User: Which surface does this nanobody cover on its target, a bacterial effector-binding domain-containing protein?

Target: MRISEPRIVERPAQPYVAITASVPMTRMAATLPPLNGEVFGWLEARDIAPAGAPLWKYNVIDMDGDLEIEVGVPVAERVAGDDRVRSGVLPAGRYATLRHAGHPDELVDATGALLSWADGEGLRWDVADSPAGERWAARVEFYLTDPDEEPDLNRWETDLVFKLAD

Starting nanobody: EVQLVESGGGLVQPGGSLRLSCAASGFKISFHYMSWVRQAPGKGLEWIGRIDYLGNTKYNPSLQSLVTISRDNSKNTLYLQMNSLRAEDTATYYCARKDYGKPEYQYWGQGTTVTVSS

Backbone model:
Amino acid sequence: MRISEPRIVERPAQPYVAITASVPMTRMAATLPPLNGEVFGWLEARDIAPAGAPLWKYNVIDMDGDLEIEVGVPVAERVAGDDRVRSGVLPAGRYATLRHAGHPDELVDATGALLSWADGEGLRWDVADSPAGERWAARVEFYLTDPDEEPDLNRWETDLVFKLAD
Amino acid sequence: EVQLVESGGGLVQPGGSLRLSCAASGFKISFHYMSWVRQAPGKGLEWIGRIDYLGNTKYNPSLQSLVTISRDNSKNTLYLQMNSLRAEDTATYYCARKDYGKPEYQYWGQGTTVTVSS
Repeated sequence: MRISEPRIVERPAQPYVAITASVPMTRMAATLPPLNGEVFGWLEARDIAPAGAPLWKYNVIDMDGDLEIEVGVPVAERVAGDDRVRSGVLPAGRYATLRHAGHPDELVDATGALLSWADGEGLRWDVADSPAGERWAARVEFYLTDPDEEPDLNRWETDLVFKLAD
Repeated sequence: EVQLVESGGGLVQPGGSLRLSCAASGFKISFHYMSWVRQAPGKGLEWIGRIDYLGNTKYNPSLQSLVTISRDNSKNTLYLQMNSLRAEDTATYYCARKDYGKPEYQYWGQGTTVTVSS
């Protein structure tokens, strides 16, 4: 597993479109990847250019129940959504970031490294408790590698981009 | 109807340069991975490189110093610039479209032939 040195980055607001799924962790691998292609197709049908790598945004985390995850694609300007593909904005502000290079099974360990680093630095996440679980303002994985373009999973790259409290 | 039409092939001397074009219709190239692939006589397919929907390129490492992929989204056209051509670059050159999350190229052109000979 290779990970970059964790960093704090100031980011501008980032519009995106996404499909929201509520699934247990064990169903993520079966449920979420087909949604990536659906969002790209939705954009093409409306002549809206994608502006970045696909993202999974973890809105609500409950490790004993369901996670609420947006599967989406960045866009340059906010656009109108519909009942299935909704418009959203990643908030401007400070993010703790880390790039992982390696097999996606390692992402749980890469996430642990970023979380531990932030704790050791005395940083606070933009997260709140709720009855449904932890509600994160922006806890995002950007998938920089198309799985069908790169068959060697050890060469995959993912950016972890987690919003810090202001 | 999706179509890809390559052009710009022909006879060229060793050491020469050539730019191939791929005119796309029925879709916008700016939404897809667009690739160049070649096949020398009697050989298998050799991937040259691609440009993704963000405009980022990736190349076969053995060819990366010799080729440049670009596009003109307003003309819906993909380009392959080849420099310092050698006899082993003689091949039929194809452009192809790959959709995000799909394992294979879904659409291919008919190809354009480049012959490098003195």

Reply: It covers a largely nonpolar patch around target F40 and the I48 to P54 loop, flanked by acids: E44 and D47 in one group, D146, D148 and E149 in another. Numbering is sequential along each chain, with no antibody scheme. All structures here are predicted, and the binding outcomes are computed from them rather than measured.

User: Imagine the nanobody with F31N/Y53V. How does its predicted affinity compare?

Reply: It is far lower than for the parent, meaning the best design so far. Binder F31 in CDR1 lies against target E44 and D47 to P50, while Y53 in CDR2 meets target F40 and P50. The variant has no reliable pose, plausibly because smaller side chains cannot cover that surface.

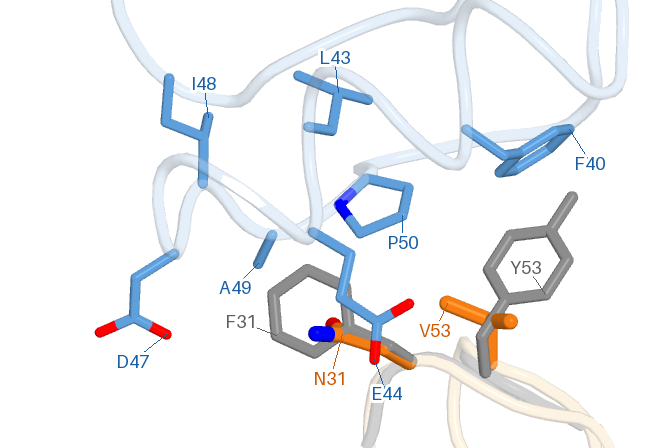
F31N/Y53V on the parent's pose, with old side chains gray, new ones orange and target residues, including F40 and P50, blue. In every panel, a dashed line is a polar contact in that particular model; the text counts only contacts that most of the models share.

User: Would predicted binding suffer with K28R/F31H/P103Y?

Reply: Yes, severely. Binder K28 forms a salt bridge with target D47, which arginine could in principle keep. The other edits make position 31 more polar and add bulk near target D148, but without a trustworthy pose the cause is unclear.

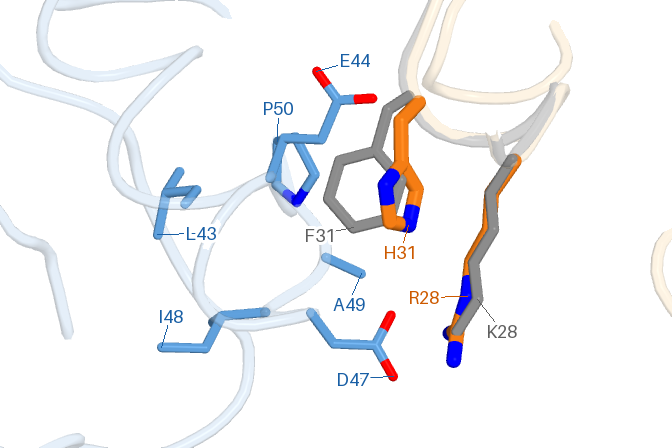
K28R/F31H on the parent's pose, near target E44, D47 and P50.

User: Is K28T/R50H/Y100I expected to enhance or reduce affinity?

Reply: To reduce it greatly. Binder K28 and R50 pair with target D47 and E149, and Y100 in CDR3 rests on target N36, F40, P54 and D146. Losing both charges and the ring may be why no dependable pose emerges.

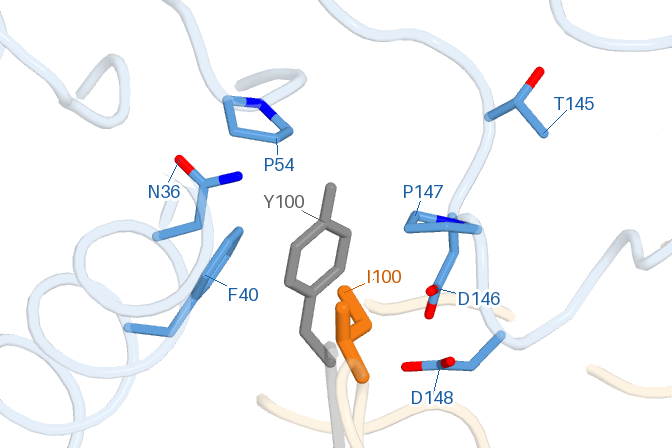
Y100I on the parent's pose, near target N36, F40 and D146.

User: How does predicted affinity compare with Y100F/K102G?

Reply: It is much lower, and the placement is uncertain. Binder Y100 loses its hydroxyl, and glycine may loosen the backbone through which K102 hydrogen-bonds to target D148.

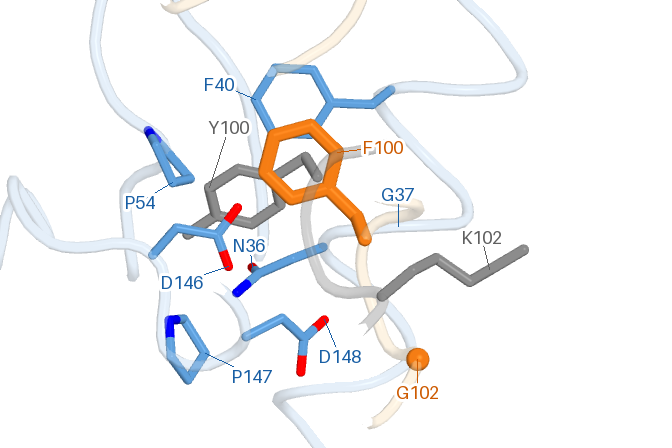
Y100F/K102G near target F40, D146 and D148.

User: Would Y53A/L54I/G101R hurt predicted binding?

Reply: Yes, badly, leaving no convincing pose. Binder Y53 hydrogen-bonds to the backbone of target G52, and L54 touches target A51 and G52. Removing the tyrosine ring probably weakens that hold, while arginine might crowd CDR3.

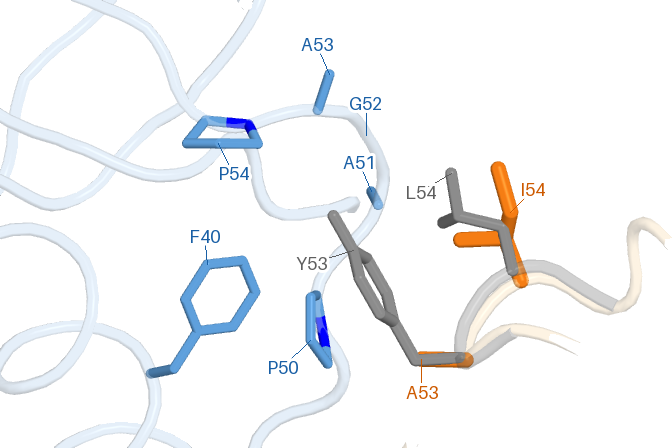
Y53A/L54I on the parent's pose, near target F40, A51 and G52.

User: Should F27H/H32R/K98Y raise or lower modelled affinity?

Reply: It should lower it sharply. Binder H32 hydrogen-bonds to target E44, and K98 pairs with target D146. The new contacts are unresolved, but tyrosine cannot replace that salt bridge, and arginine may be too long at 32.

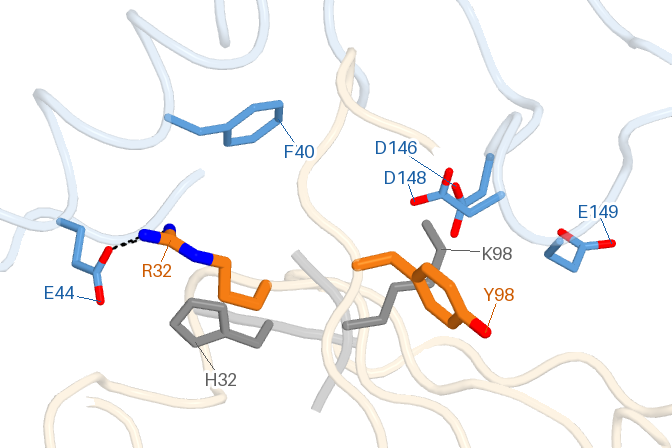
H32R/K98Y near target E44, D146 and D148.

User: Imagine only F31V/Y100F. Where does affinity land?

Reply: Far below the parent's in the prediction, with no settled pose. Valine offers less surface to the target's D47 to P50 stretch, and phenylalanine lacks the hydroxyl of binder Y100. Either could matter.

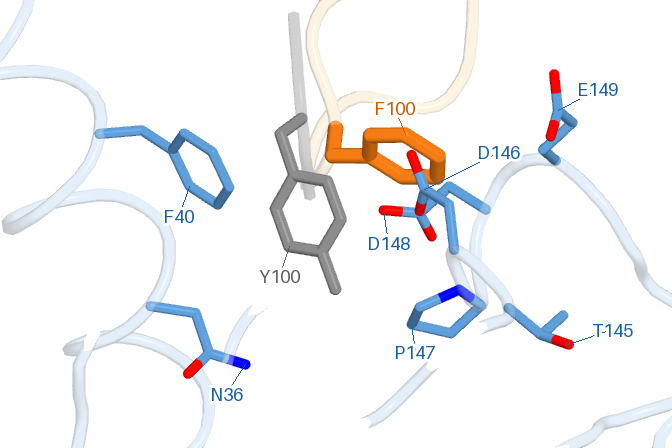
Y100F on the parent's pose, near target N36, F40 and D146.

User: Does modelled binding suffer with K98Q/G101L?

Reply: Yes, heavily. Glutamine removes the charge facing target D146, and leucine adds bulk where binder G101 grazes target D146 and D148. A less positive, greasier loop may suit these acids poorly, though no firm pose shows it.

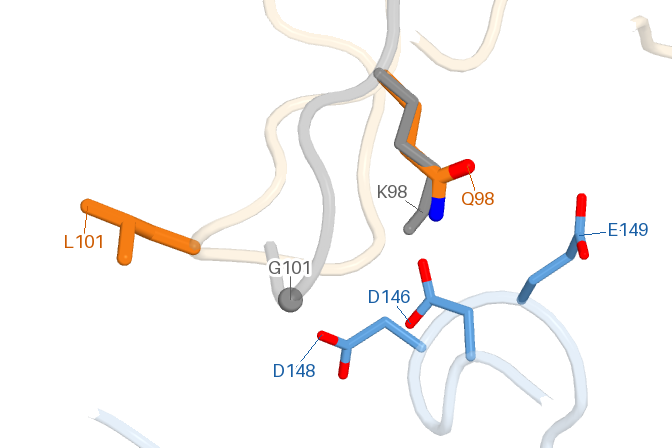
K98Q/G101L on the parent's pose, near target D146, D148 and E149.

User: Is Y100F/P103K expected to be enhancing or reducing?

Reply: Strongly reducing, with the binder's position in doubt. Binder P103 only brushes target D148, but may stiffen CDR3. Y100F recurs in losing variants, which suggests the hydroxyl matters without isolating it.

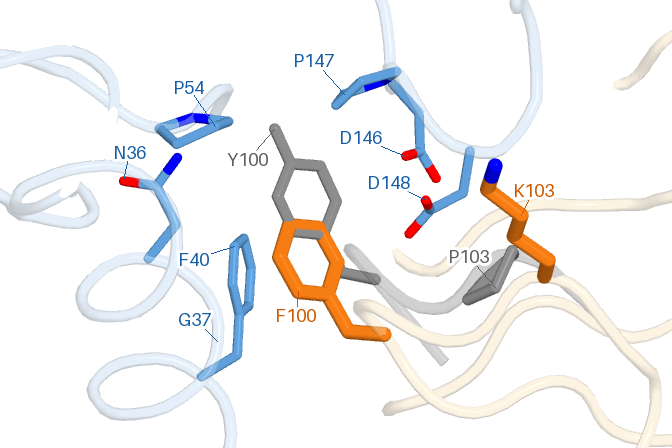
Y100F/P103K near target F40, D146 and D148.

User: How would F31Q/G101K/K102H compare in predicted affinity?

Reply: Far lower. The ring at binder 31 is gone, and replacing G101 may distort the backbone beside target D148. There is no credible pose to check this against.

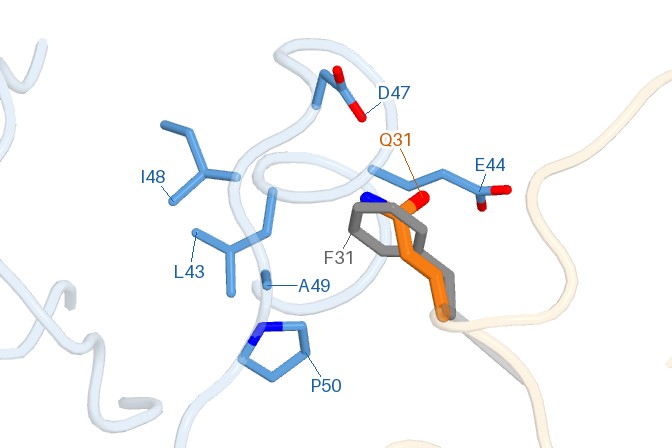
F31Q on the parent's pose, near target E44, D47 and P50.

User: Would predicted binding suffer under Y53I/Y100Q/K102H?

Reply: Yes, greatly. Both binder tyrosines that touch target F40 are replaced, and losing that aromatic cover may explain why the variant cannot be placed reliably.

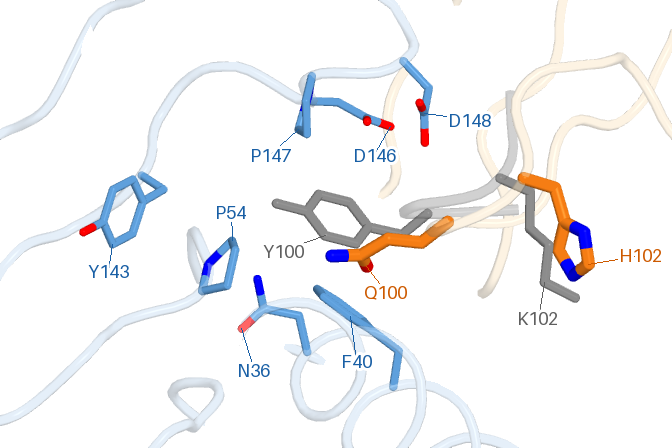
Y100Q/K102H on the parent's pose, near target F40, P54 and D148.

User: Which way is R50W/Y53A expected to move affinity?

Reply: Steeply down, with no clear pose. Tryptophan cannot form the salt bridge to target E149, and alanine is probably too short to reach target F40 and P50.

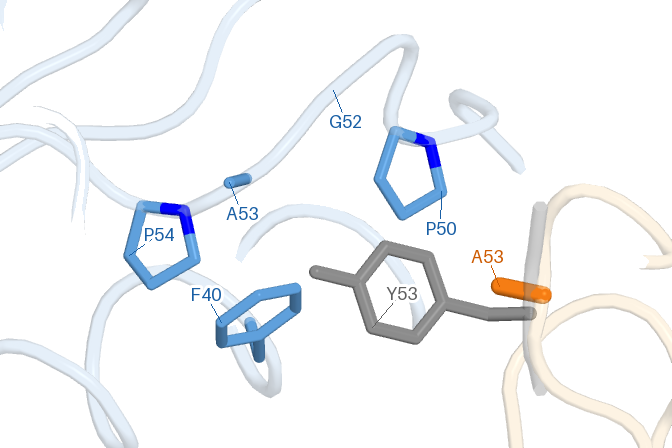
Y53A on the parent's pose, near target F40, P50 and G52.

User: Picture the parent with just K102V/P103N. How does it compare?

Reply: Its predicted affinity is lower. Binder V102 keeps the backbone hydrogen bond to target D148, and N103 touches that residue more than proline does. These contacts don't explain the drop, though lost charge or stiffness might.

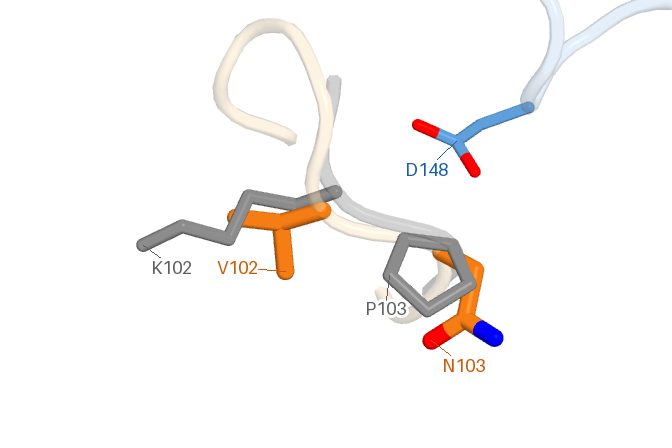
K102V/P103N beside target D148.

User: Would F27R/K98R harm binding?

Reply: No, it is predicted to improve, and this variant becomes the parent. Binder F27 hardly reaches target E44, whereas R27 forms a salt bridge with it. Binder R98 bridges to both target D146 and D148, where lysine pairs only with D146.

These gains apparently outweigh the costs. Binder Y53 and K102 lose their hydrogen bonds, R50 loses its packing against target E149, and binder D99 sits near the like-charged target E44. Neither edit can be credited alone.

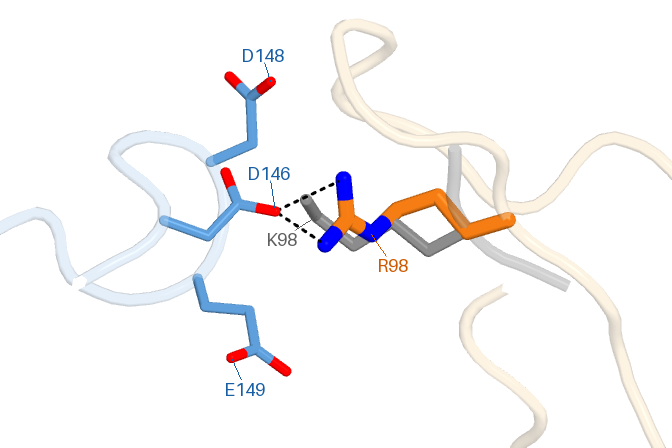
K98R near target D146, D148 and E149.

User: On this parent, is F31T/H32Y/Y100F expected to enhance or reduce affinity?

Reply: To reduce it drastically. Two binder residues against target E44 change size, and Y100 loses its hydroxyl. The fit may suffer in both loops, but the pose is too uncertain to tell.

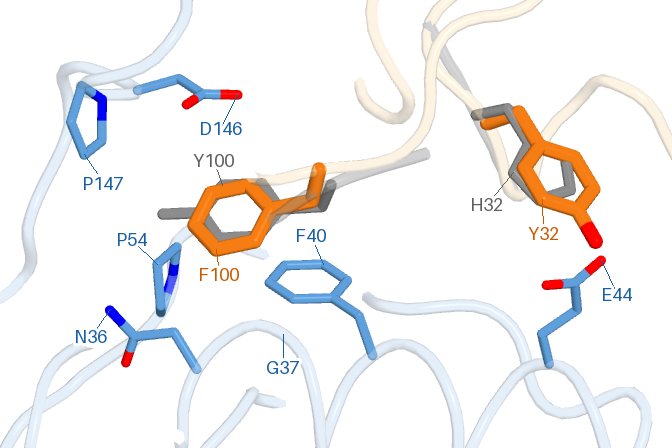
H32Y/Y100F on the parent's pose, near target F40, E44 and D146.

User: Imagine F31H/K58R/P103R. How does predicted affinity compare?

Reply: It is higher, and these edits carry forward. Binder H31 keeps a ring against target D47 to P50 and adds a hydrogen bond to D47, though it gives up packing on target E44. Binder R58 turns a glancing contact with target E149 into a salt bridge, while R103, like proline, only skims target D148. Elsewhere, binder R27 gains contact with target D47, but binder K28 loses its salt bridge and H32 its hydrogen bond.

F31H also appears in the much poorer K28R/F31H/P103Y, so its value may depend on its companions.

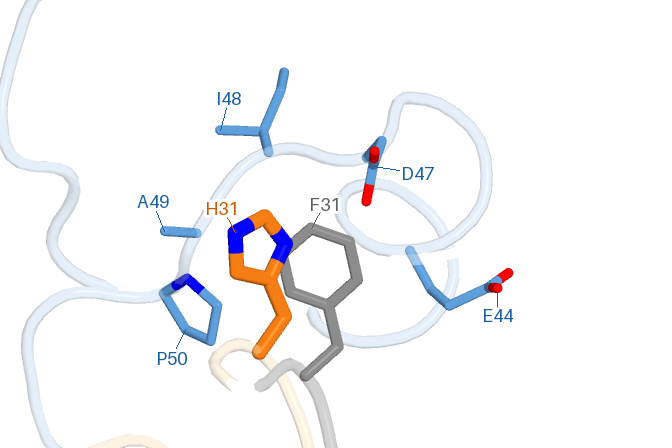
F31H near target E44, D47 and P50.

User: Would predicted binding suffer with H31M/Y100I?

Reply: Yes, by a wide margin. Binder M31 regains target E44 but loses P50 and the hydrogen bond to D47, a residue that binder R27 also stops packing against. Binder I100 keeps only target F40, giving up N36, P54 and D146. Nonpolar character alone seems a poor substitute for these rings.

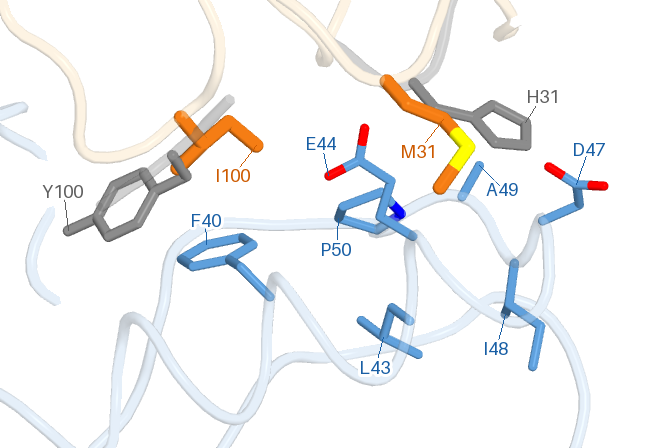
H31M/Y100I near target F40, E44 and D47.

User: Is Y33T/L54I/Y100I expected to strengthen or weaken binding?

Reply: To weaken it greatly, with no secure pose. In the parent, binder Y33 hydrogen-bonds to target D146 and lies against E149. Threonine probably falls short of them, while the isoleucines reshape the binder's cover of the nonpolar patch.

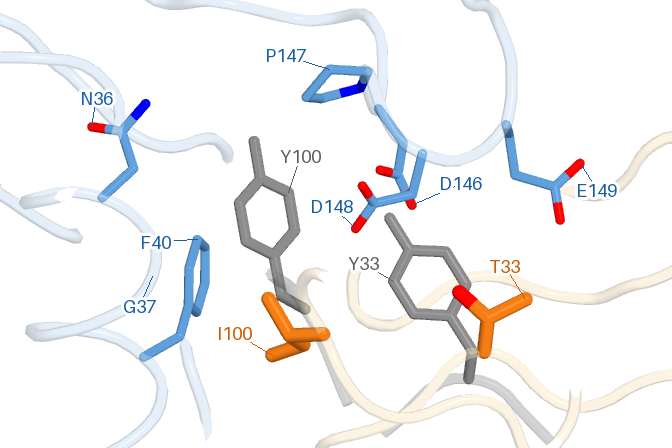
Y33T/Y100I near target F40, D146 and E149.

User: Which design is best overall, and what does this target want?

Reply: The best carries F27R/F31H/K58R/K98R/P103R and is predicted to bind far better than the start, with a confidently modelled interface.

Its sequence: EVQLVESGGGLVQPGGSLRLSCAASGRKISHHYMSWVRQAPGKGLEWIGRIDYLGNTRYNPSLQSLVTISRDNSKNTLYLQMNSLRAEDTATYYCARRDYGKREYQYWGQGTTVTVSS

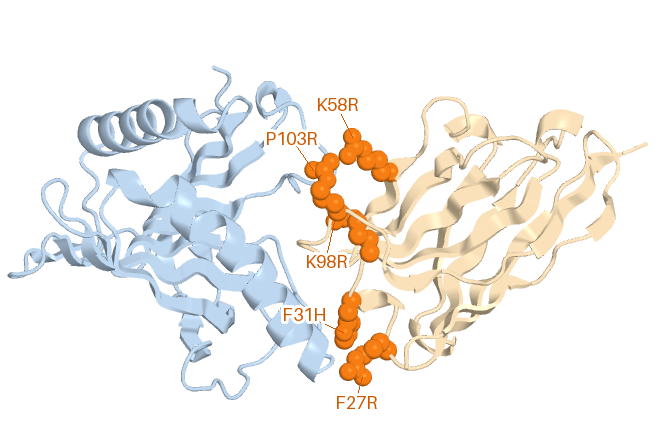
The final complex, with the target pale blue, the binder pale orange and side chains that differ from the start as orange spheres.

The predictions favor arginines facing the target's acids: binder R27 and R97 at target E44, R98 at target D146 and D148, and R50 and R58 at target E149. On the nonpolar patch they favor binder Y53 and Y100 against target F40, with L54 on target A51 and G52. They also favor rings in CDR1, with binder H31 hydrogen-bonding to target D47, Y33 to target D146, and H32 resting on target E44.

They disfavor variants that remove the rings at binder 31, 33 or 53, replace Y100 even with phenylalanine, enlarge G101, or drop the positive charge at 50, 98 or 102. Every variant combines edits, so each of these preferences is an inference.